The target was a phosphorylated carbohydrates phosphatase from Eubacteriales, or possibly one domain of it, and the binder was a 68-residue minibinder.

Target sequence: MNTTHKLHIFDMDGTILDSMPMWSTIASDYLDSYDIPHDDDVNKLIEAYTLENAAKYFIELGLDKAIDDIIKDIYDFSFNKYKNEIPAKPDMAELLKKLHETGETIILLSASPVQCAVAAFKRLNILEYFDKLFSCQDFETDKTVPETFINVAASLGFKPEDAIVYEDALYSIRSAKAAGCKTVAIYDDFARNEWDEILKTADEIFITPDKHKNITKM

Starting binder sequence: MTKEELKEKLKKLWKILNKKYPQLYNEKGESTADPDELGDENGGDPDDMDEERLKRQIKIAERQIANL

A model of the two together, with the target as the first chain:
């Protein structure tokens, strides 16, 4: 057993919150509302894009709106869903409560705005389990590079080896692992095509015994 | 320690950290989390924190300082 105080770095979408159904259709729903033709897989294509890059792509497809207006449209829609609707993933509130009781440090690191996290976490009564909430923009980077995880840990006085990253996305698990963090994979059905590779990559898997079954790798 | 003593301690610690992490703390001993967000308790104003949160934030700040 490692007696060193640990830092727990949680992703939000697909990890704490069951938000991927909303994200899985948001681009196609938005483009369809303006009759903009797109590939069947547009939502998957932009999955790793920043909101700005997704807006640029919509304009390339023919959407006649300013980037800032597109960004605002998507933000307003998604914020409303976080505030009012998106549920927690199975057993995640219980996991956060147990970790909080250990006295170890729990933070959010999300590509989504902190305001969305605050709105959802207040509604779900889990905000108080977190010590800090970060957006990737606070560090002017994103989760495709290991430095993001190294710099977040350092800002709180932790070495990456003492950080544990909870994630559902393969690219982020790879970056966290390359940073030297321990990685815990959370199953999300929208990443199912990557699950075999996630199992090979992550150090551990969080089992959700509710109505979803995950393969444990302990 | 009283709640007021915890608040003052946290502000003092955050002022120390400002030199190293000005992206996270300002010279007033406040988190630089977006001030326009209502109800944002992450790293916010110690005057708005309950005693348990103050103790946790102090623990984090002391760790940050010890690792400078």
């Amino acid at each position: 057993m490692n007696t060193t105080h640990k830092l727990h770095i949680f992703d939000m979408d697909g990890t704490i919150l069951d938000s991927m159904p909303m994200w899985s259709t948001i681009a196609s729903d938005y483009l369809d509302s303006y009759d903009i033709p797109h590939d069947d897989d547009v939502n998957k294509l932009i999955e790793a894009y920043t909101l700005e890059n997704a807006a640029k792509y919509f304009i390339e497809l023919g959407l006649d709106k300013a980037i800032d207006d597109i960004i605002k449209d998507i933000y307003d829609f998604s914020f409303n869903k976080y505030k009012n609707e998106i549920p927690a993933k199975p057993d995640m509130a219980e996991l956060l409560k147990k970790l909080h009781e250990t006295g170890e440090t729990i933070i959010l690191l999300s590509a989504s705005p902190v305001q969305c996290a605050v709105a959802a976490f207040k509604r779900l009564n889990i905000l108080e389990y977190f010590d800090k909430l970060f957006s990737c923009q606070d560090f002017e980077t994103d989760k495709t590079v290991p430095e993001t995880f190294i710099n977040v840990a350092a800002s709180l006085g932790f070495k990456p080896e003492d950080a544990i990253v909870y994630e559902d996305a393969l690219y982020s698990i790879r970056s966290a692992k390359a940073a030297g963090c321990k990685t815990v994979a959370i199953y999300d059905d929208f990443a199912r095509n990557e699950w075999d590779e996630i199992l090979k990559t992550a150090d551990e898997i969080f089992i959700t015994p509710d109505k979803h079954k995950n393969i444990t790798k302990m | 320690m009283t709640k007021e003593e915890l608040k003052e301690k946290l502000k003092k610690l955050w002022k120390i950290l400002n030199k190293k992490y000005p992206q996270l703390y300002n010279e007033k001993g406040e988190s630089t989390a977006d001030p326009d967000e209502l109800g944002d308790e992450n790293g916010g104003d110690p005057d708005d924190m309950d005693e348990e949160r103050l103790k946790r934030q102090i623990k984090i700040a002391e760790r940050q300082i010890a690792n400078l």

The site lay around a target strand formed by Lys132, Leu133 and Phe134, preceded by a loop bearing Asp131. It took in the helical residues His100 and Gln115, and a helix end running from Ala154 into the loop at Gly157 and Phe158. The starting binder met this surface with its second helix, through Arg56, Gln57, Ile60, Arg63, Gln64 and Asn67, and with a long loop, through Tyr21, Leu24, Asp34, Glu37 and Asn42.

All structures and binding outcomes described here were computed from models of the complex, and none was measured. Each variant was built on, and compared with, the best design up to that point, called the working design.

## Variant 1: E37R/R56H

The E37R/R56H variant was predicted to be detrimental, and its model gave no reliable binding pose. In the starting binder, Glu37 had rested against the target's Gln115, while Arg56 lay on His100 and formed a salt bridge with Asp131. Histidine is shorter than arginine and mostly uncharged, so it was probably a poor partner for that aspartate. The charge reversal at position 37 came with it, however, and neither mutation could be blamed individually.

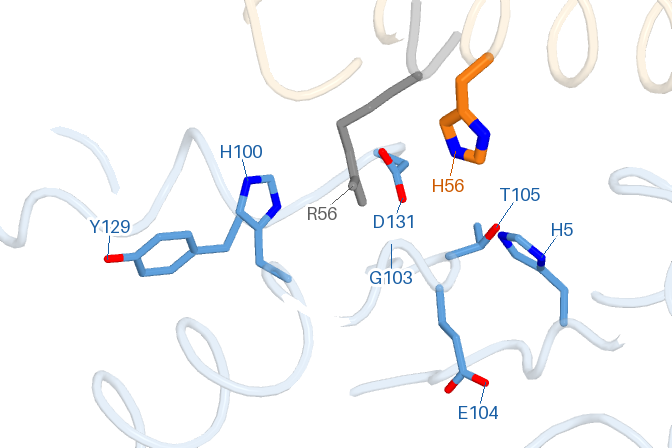
R56H near the target's His100, Glu104 and Asp131, with the old side chain in gray, the new one in orange and target residues in blue. Here and below, any dashes link polar atoms that lie close in one sampled model; only those that persist from model to model count as bonds in the text.

## Variant 2: E37N/R56Y/Q64M

The models suggested that E37N/R56Y/Q64M may well bind less tightly than the working design, and they could not place it with confidence. Tyrosine at binder position 56 offered a ring for packing but no charge for the target's Asp131. Methionine at 64 lacked the amide with which glutamine had hydrogen-bonded to the backbone of the target's Ser155. Either loss was a plausible cause, and neither could be separated from the change at 37.

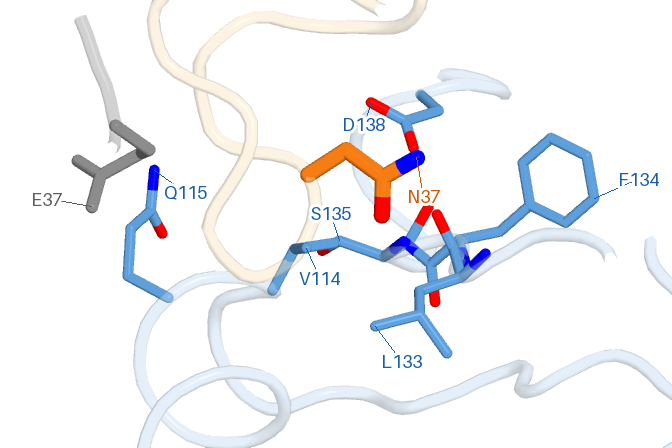
E37N, with the variant laid onto the earlier pose, near the target's Val114, Gln115 and Phe134.

## Variant 3: Q57R

Grafting Q57R onto the working design loosened its predicted grip and left the pose uncertain. The binder's Gln57 had made hydrogen bonds to the backbone of the target's Asp131 and to Lys132. A glutamine amide can both donate and accept hydrogen bonds, whereas arginine only donates them and would bring a positive charge close to the lysine. This mismatch was a likely reason for the decline.

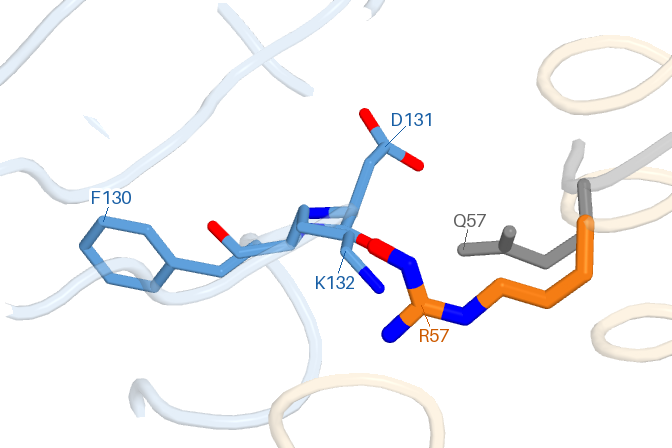
Q57R beside the target's Phe130, Asp131 and Lys132.

## Variant 4: N18Y

The computed verdict on N18Y was favorable, and it became the working design. Neither asparagine nor tyrosine at this position in the binder's first helix touched the target steadily. Elsewhere, the binder's Arg56 gained a hydrogen bond to the backbone of His100. Its Asn42 lost contact with Lys132 and a bond to the Leu133 backbone, and its Asn67 lost a bond to the Gly157 backbone. These mixed changes did not explain the gain, which may have arisen within the binder's own fold.

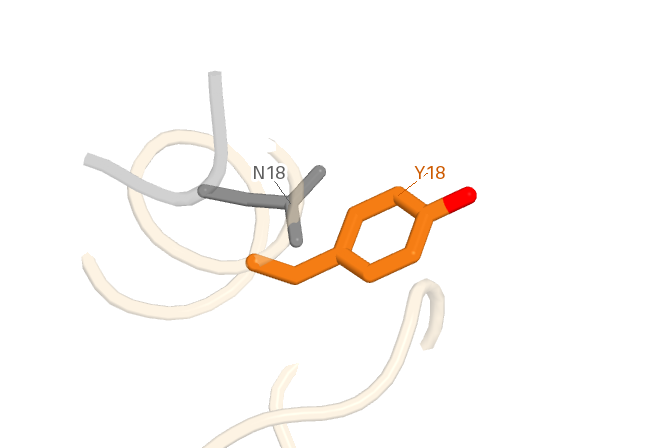
N18Y, with no target residue close enough to be drawn.

## Variant 5: E37T

Taken alone, E37T was expected to bind about as tightly as the working design, and it was not kept. The binder's Glu37 by now only grazed Gln115, and threonine made no lasting contact. The pose shifted, so that the binder's Ala33 formed a main-chain hydrogen bond with Leu133 and its Pro35 settled against Leu127 and Phe130. The glutamate appeared dispensable, and the new contacts brought no net benefit.

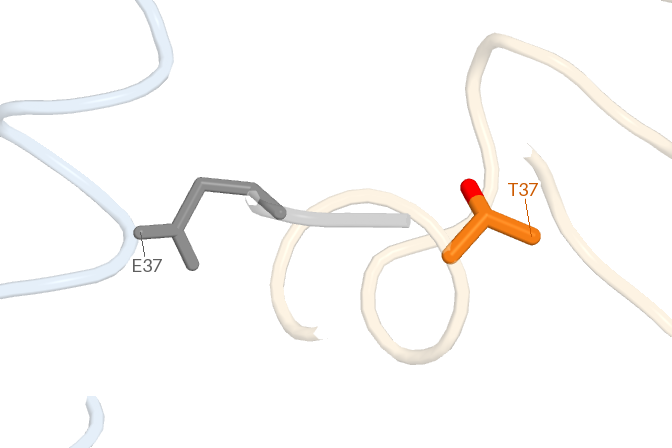
E37T, with the old binder laid onto the new pose and no target residue near enough to show.

## Variant 6: R63K

Introducing R63K sharply weakened the predicted hold on the target. Arg63, in the binder's second helix, had lain across the target's Leu156, Gly157 and Phe158 and hydrogen-bonded to the Gly157 backbone. Lysine retained only the packing against Gly157. Since both residues are positive, charge was evidently not sufficient. The helix end seemed to favor the reach of arginine and its flat guanidinium group, which can pack and donate hydrogen bonds at once.

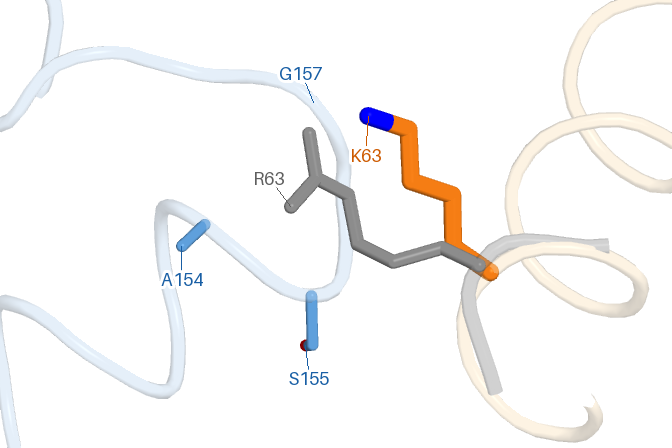
R63K, with the old binder laid onto the new pose, near the target's Ala154, Ser155 and Gly157.

## Variant 7: L24I/D36E

The L24I/D36E pair was predicted to be beneficial and was carried forward. In the binder's loop, Leu24 had only brushed the target's Phe134, whereas isoleucine packed against both Phe134 and Lys132. Position 36 made no steady contact with either side chain. The pose shifted, bringing the binder's Tyr25 and Ala33 against Lys132 and pairing the Ala33 backbone with that of Leu133. A closer fit of the loop along the target strand could account for the improvement, although the two mutations were never tested apart.

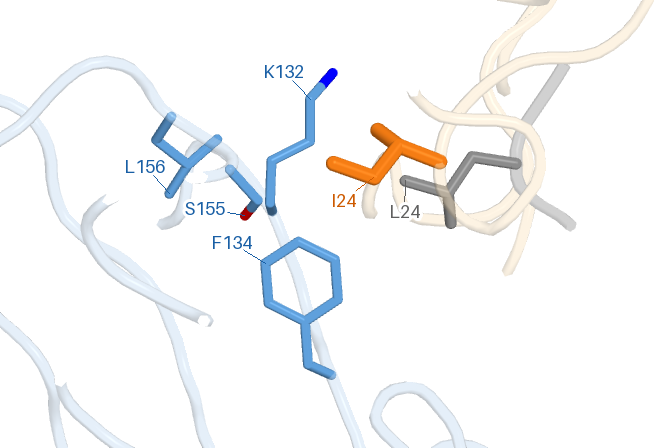
L24I near the target's Lys132, Phe134, Ser155 and Leu156.

## Variant 8: R63N

On its own, R63N was predicted to bind far less tightly than the working design, and no dependable pose emerged. The binder's Arg63 had been bonded to the Gly157 backbone and packed on Gly157 and Phe158. Asparagine can donate a hydrogen bond but was probably too short to do so here. With the lysine result, this suggested that neither charge nor polarity could substitute for the shape of arginine.

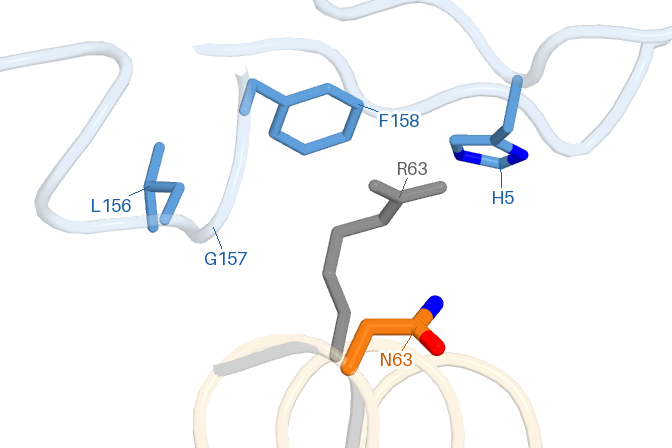
R63N, with the variant laid onto the earlier pose, near the target's His5, Gly157 and Phe158.

## Variant 9: E30R/D34T

Adding E30R/D34T improved the modeled grip, and both mutations entered the working design. The binder's Asp34 had formed a salt bridge with the target's Lys132, and threonine packed against that lysine instead. Position 30 had no steady target contact before or after. The binder also lost hydrogen bonds from Ser31 to Lys132 and from Asn67 to the Gly157 backbone, along with the packing of Pro35 on Asp131. The contacts offered no clear reason for the gain, though the salt bridge was apparently expendable in this combination.

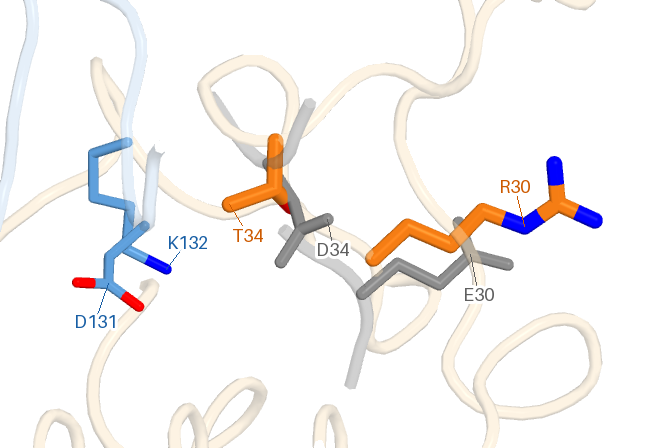
D34T and E30R, shown with the target's Asp131 and Lys132.

## Variant 10: I24R/E36L/Q64K

The prediction for I24R/E36L/Q64K was strongly unfavorable, with no well-defined pose. The binder's Ile24 had packed on Lys132 and Phe134, and its Gln64 had bonded to the Ser155 backbone while touching Leu156. Glu36 had made no steady contact. Arginine at 24 may have suffered from placing a charge against an aromatic ring and a lysine, and lysine at 64 may not have reproduced the amide's geometry. The share of each mutation remained unknown.

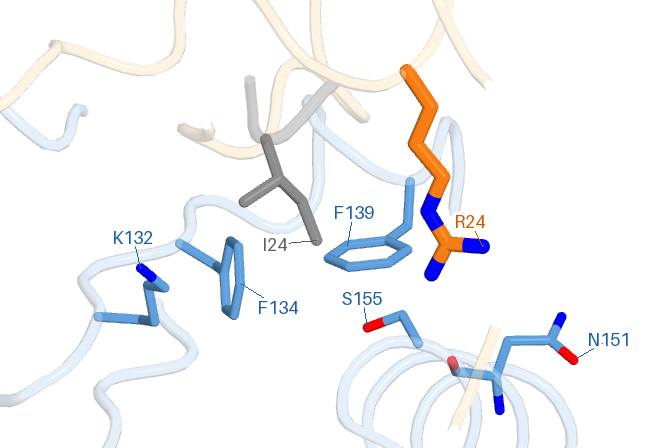
I24R, with the variant laid onto the earlier pose, near the target's Lys132, Phe134 and Phe139.

## Variant 11: G43S

By itself, G43S was expected to bind much less tightly than the working design. Neither glycine nor serine at this binder loop position contacted the target steadily, so the interface gave no explanation. Glycine allows backbone angles that other residues adopt less readily, and serine may have disturbed the loop in this particular sequence.

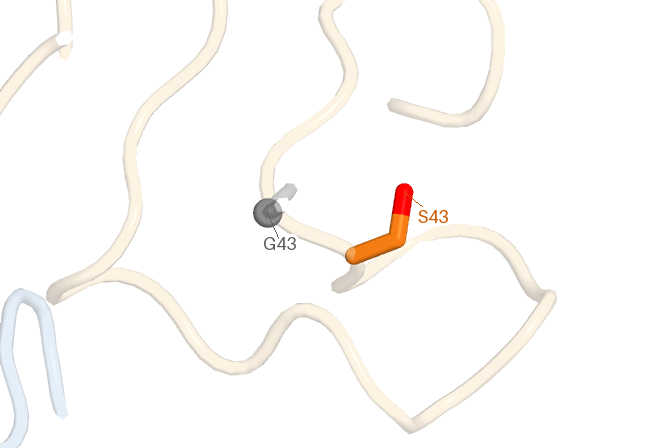
G43S, with the old binder laid onto the new pose and no target residue within drawing range.

## Variant 12: Q23W/A33I/I60R

Grafting on Q23W/A33I/I60R greatly loosened the predicted grip, and the binder could not be positioned reliably. Its Gln23 had touched the target's Asp138, Ala33 had paired with the Leu133 backbone while packing on Phe134, and Ile60 had rested on Thr105 and Asp131. All three replacements were larger, so crowding was a reasonable inference. A branched side chain at 33, for example, might have held the two backbones apart, but no single culprit was established.

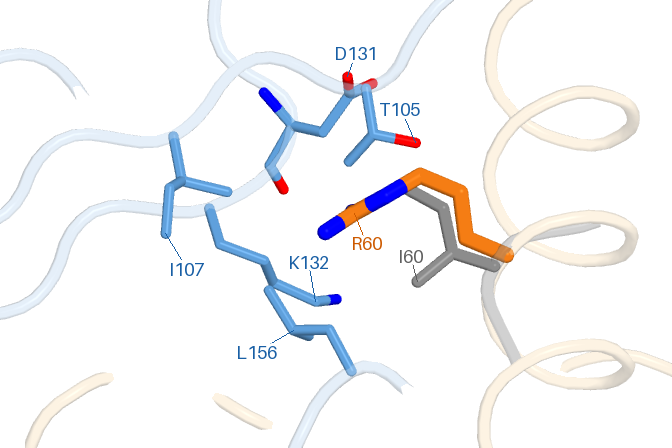
I60R, with the variant laid onto the earlier pose, near the target's Thr105, Asp131 and Lys132.

## Variant 13: L38D/G43S/L68M

The L38D/G43S/L68M variant was computed to be beneficial and became the working design. None of these binder positions touched the target steadily, before or after, and the contacts left the result unexplained. Notably, the set included G43S, which had fared very badly alone on the same background. Its effect thus depended on one or both companions, perhaps because aspartate at nearby position 38 changed the loop's preferred shape.

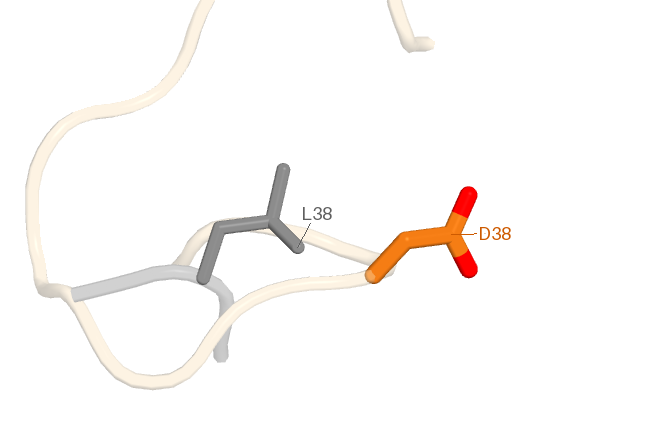
L38D, with the old binder laid onto the new pose and no target residue close enough to appear.

## Variant 14: Q23F/R56P/Q57F

The models indicated that Q23F/R56P/Q57F would bind far less tightly, and they yielded no trustworthy pose. The binder's Gln23 had only skimmed Asp138 and Phe139, but its Arg56 had bonded to the backbones of His100 and Glu104 and paired with Asp131. Its Gln57 had bonded to the Asp131 backbone and to Lys132. Proline and phenylalanine side chains can supply none of these bonds, and proline may also have distorted the helix. Those losses were the likeliest explanation.

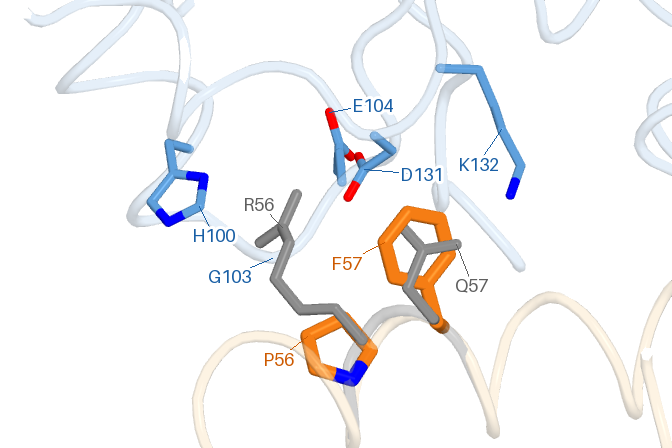
R56P and Q57F, with the variant laid onto the earlier pose, near the target's His100, Glu104, Asp131 and Lys132.

## Variant 15: A33V/R56E

Introducing A33V/R56E severely weakened the predicted hold and left the pose unresolved. Glutamate at binder position 56 would face the target's Asp131 with a like charge and could not donate arginine's hydrogen bonds to the target backbone. Valine added branching where the binder's Ala33 had fitted against Leu133 and Phe134. Either change, or both, could have been responsible.

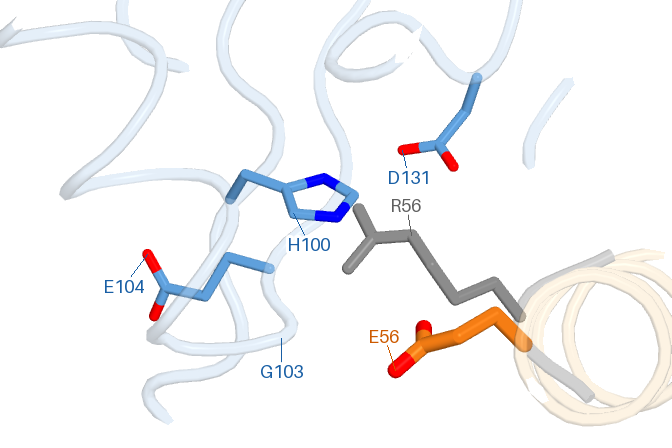
R56E, with the variant laid onto the earlier pose, near the target's His100, Gly103, Glu104 and Asp131.

## The final design

The best design overall was variant 13, which carried N18Y, L24I, E30R, D34T, D36E, L38D, G43S and L68M. It was predicted to bind far better than the starting binder, and its interface was modeled with confidence.

Final binder sequence: MTKEELKEKLKKLWKILYKKYPQIYNEKGRSTATPEEDGDENSGDPDDMDEERLKRQIKIAERQIANM

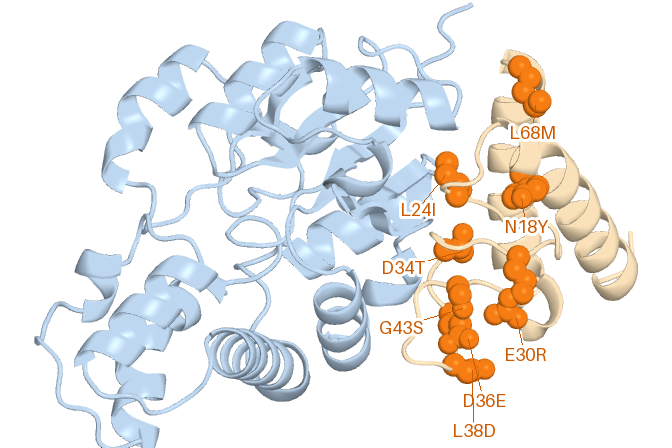
The final complex, with the target in pale blue, the binder in pale orange and the side chains that differ from the start as orange spheres.

## What the target favored

The predictions favored keeping the contact face of the binder's second helix intact. Arginine suited position 63, at the target's Gly157 and Phe158, and glutamine suited 57, at Asp131 and Lys132. Single mutations supported both preferences. Arg56 paired with Asp131 and bonded to the His100 and Glu104 backbones, Ile60 packed on Thr105 and Asp131, and Gln64 bonded to the Ser155 backbone. Every variant altering these three fared worse, though always with other mutations present.

In the binder's loop, the favored arrangement placed isoleucine at 24 against Phe134 and a small alanine at 33, whose backbone paired with Leu133. In the final model, the binder's Thr34 hydrogen-bonded to Lys132, its Pro35 packed on Leu127 and Leu133, its Asp40 formed a salt bridge with Lys122, and its Asn42 bonded to the Leu133 backbone.

The predictions argued against lysine or asparagine at 63 and arginine at 57, and more tentatively against replacing Arg56, enlarging Ala33 or putting a charge at 24. Binder positions away from the target also mattered, and G43S showed that such mutations were best judged in the combination in which they would be used.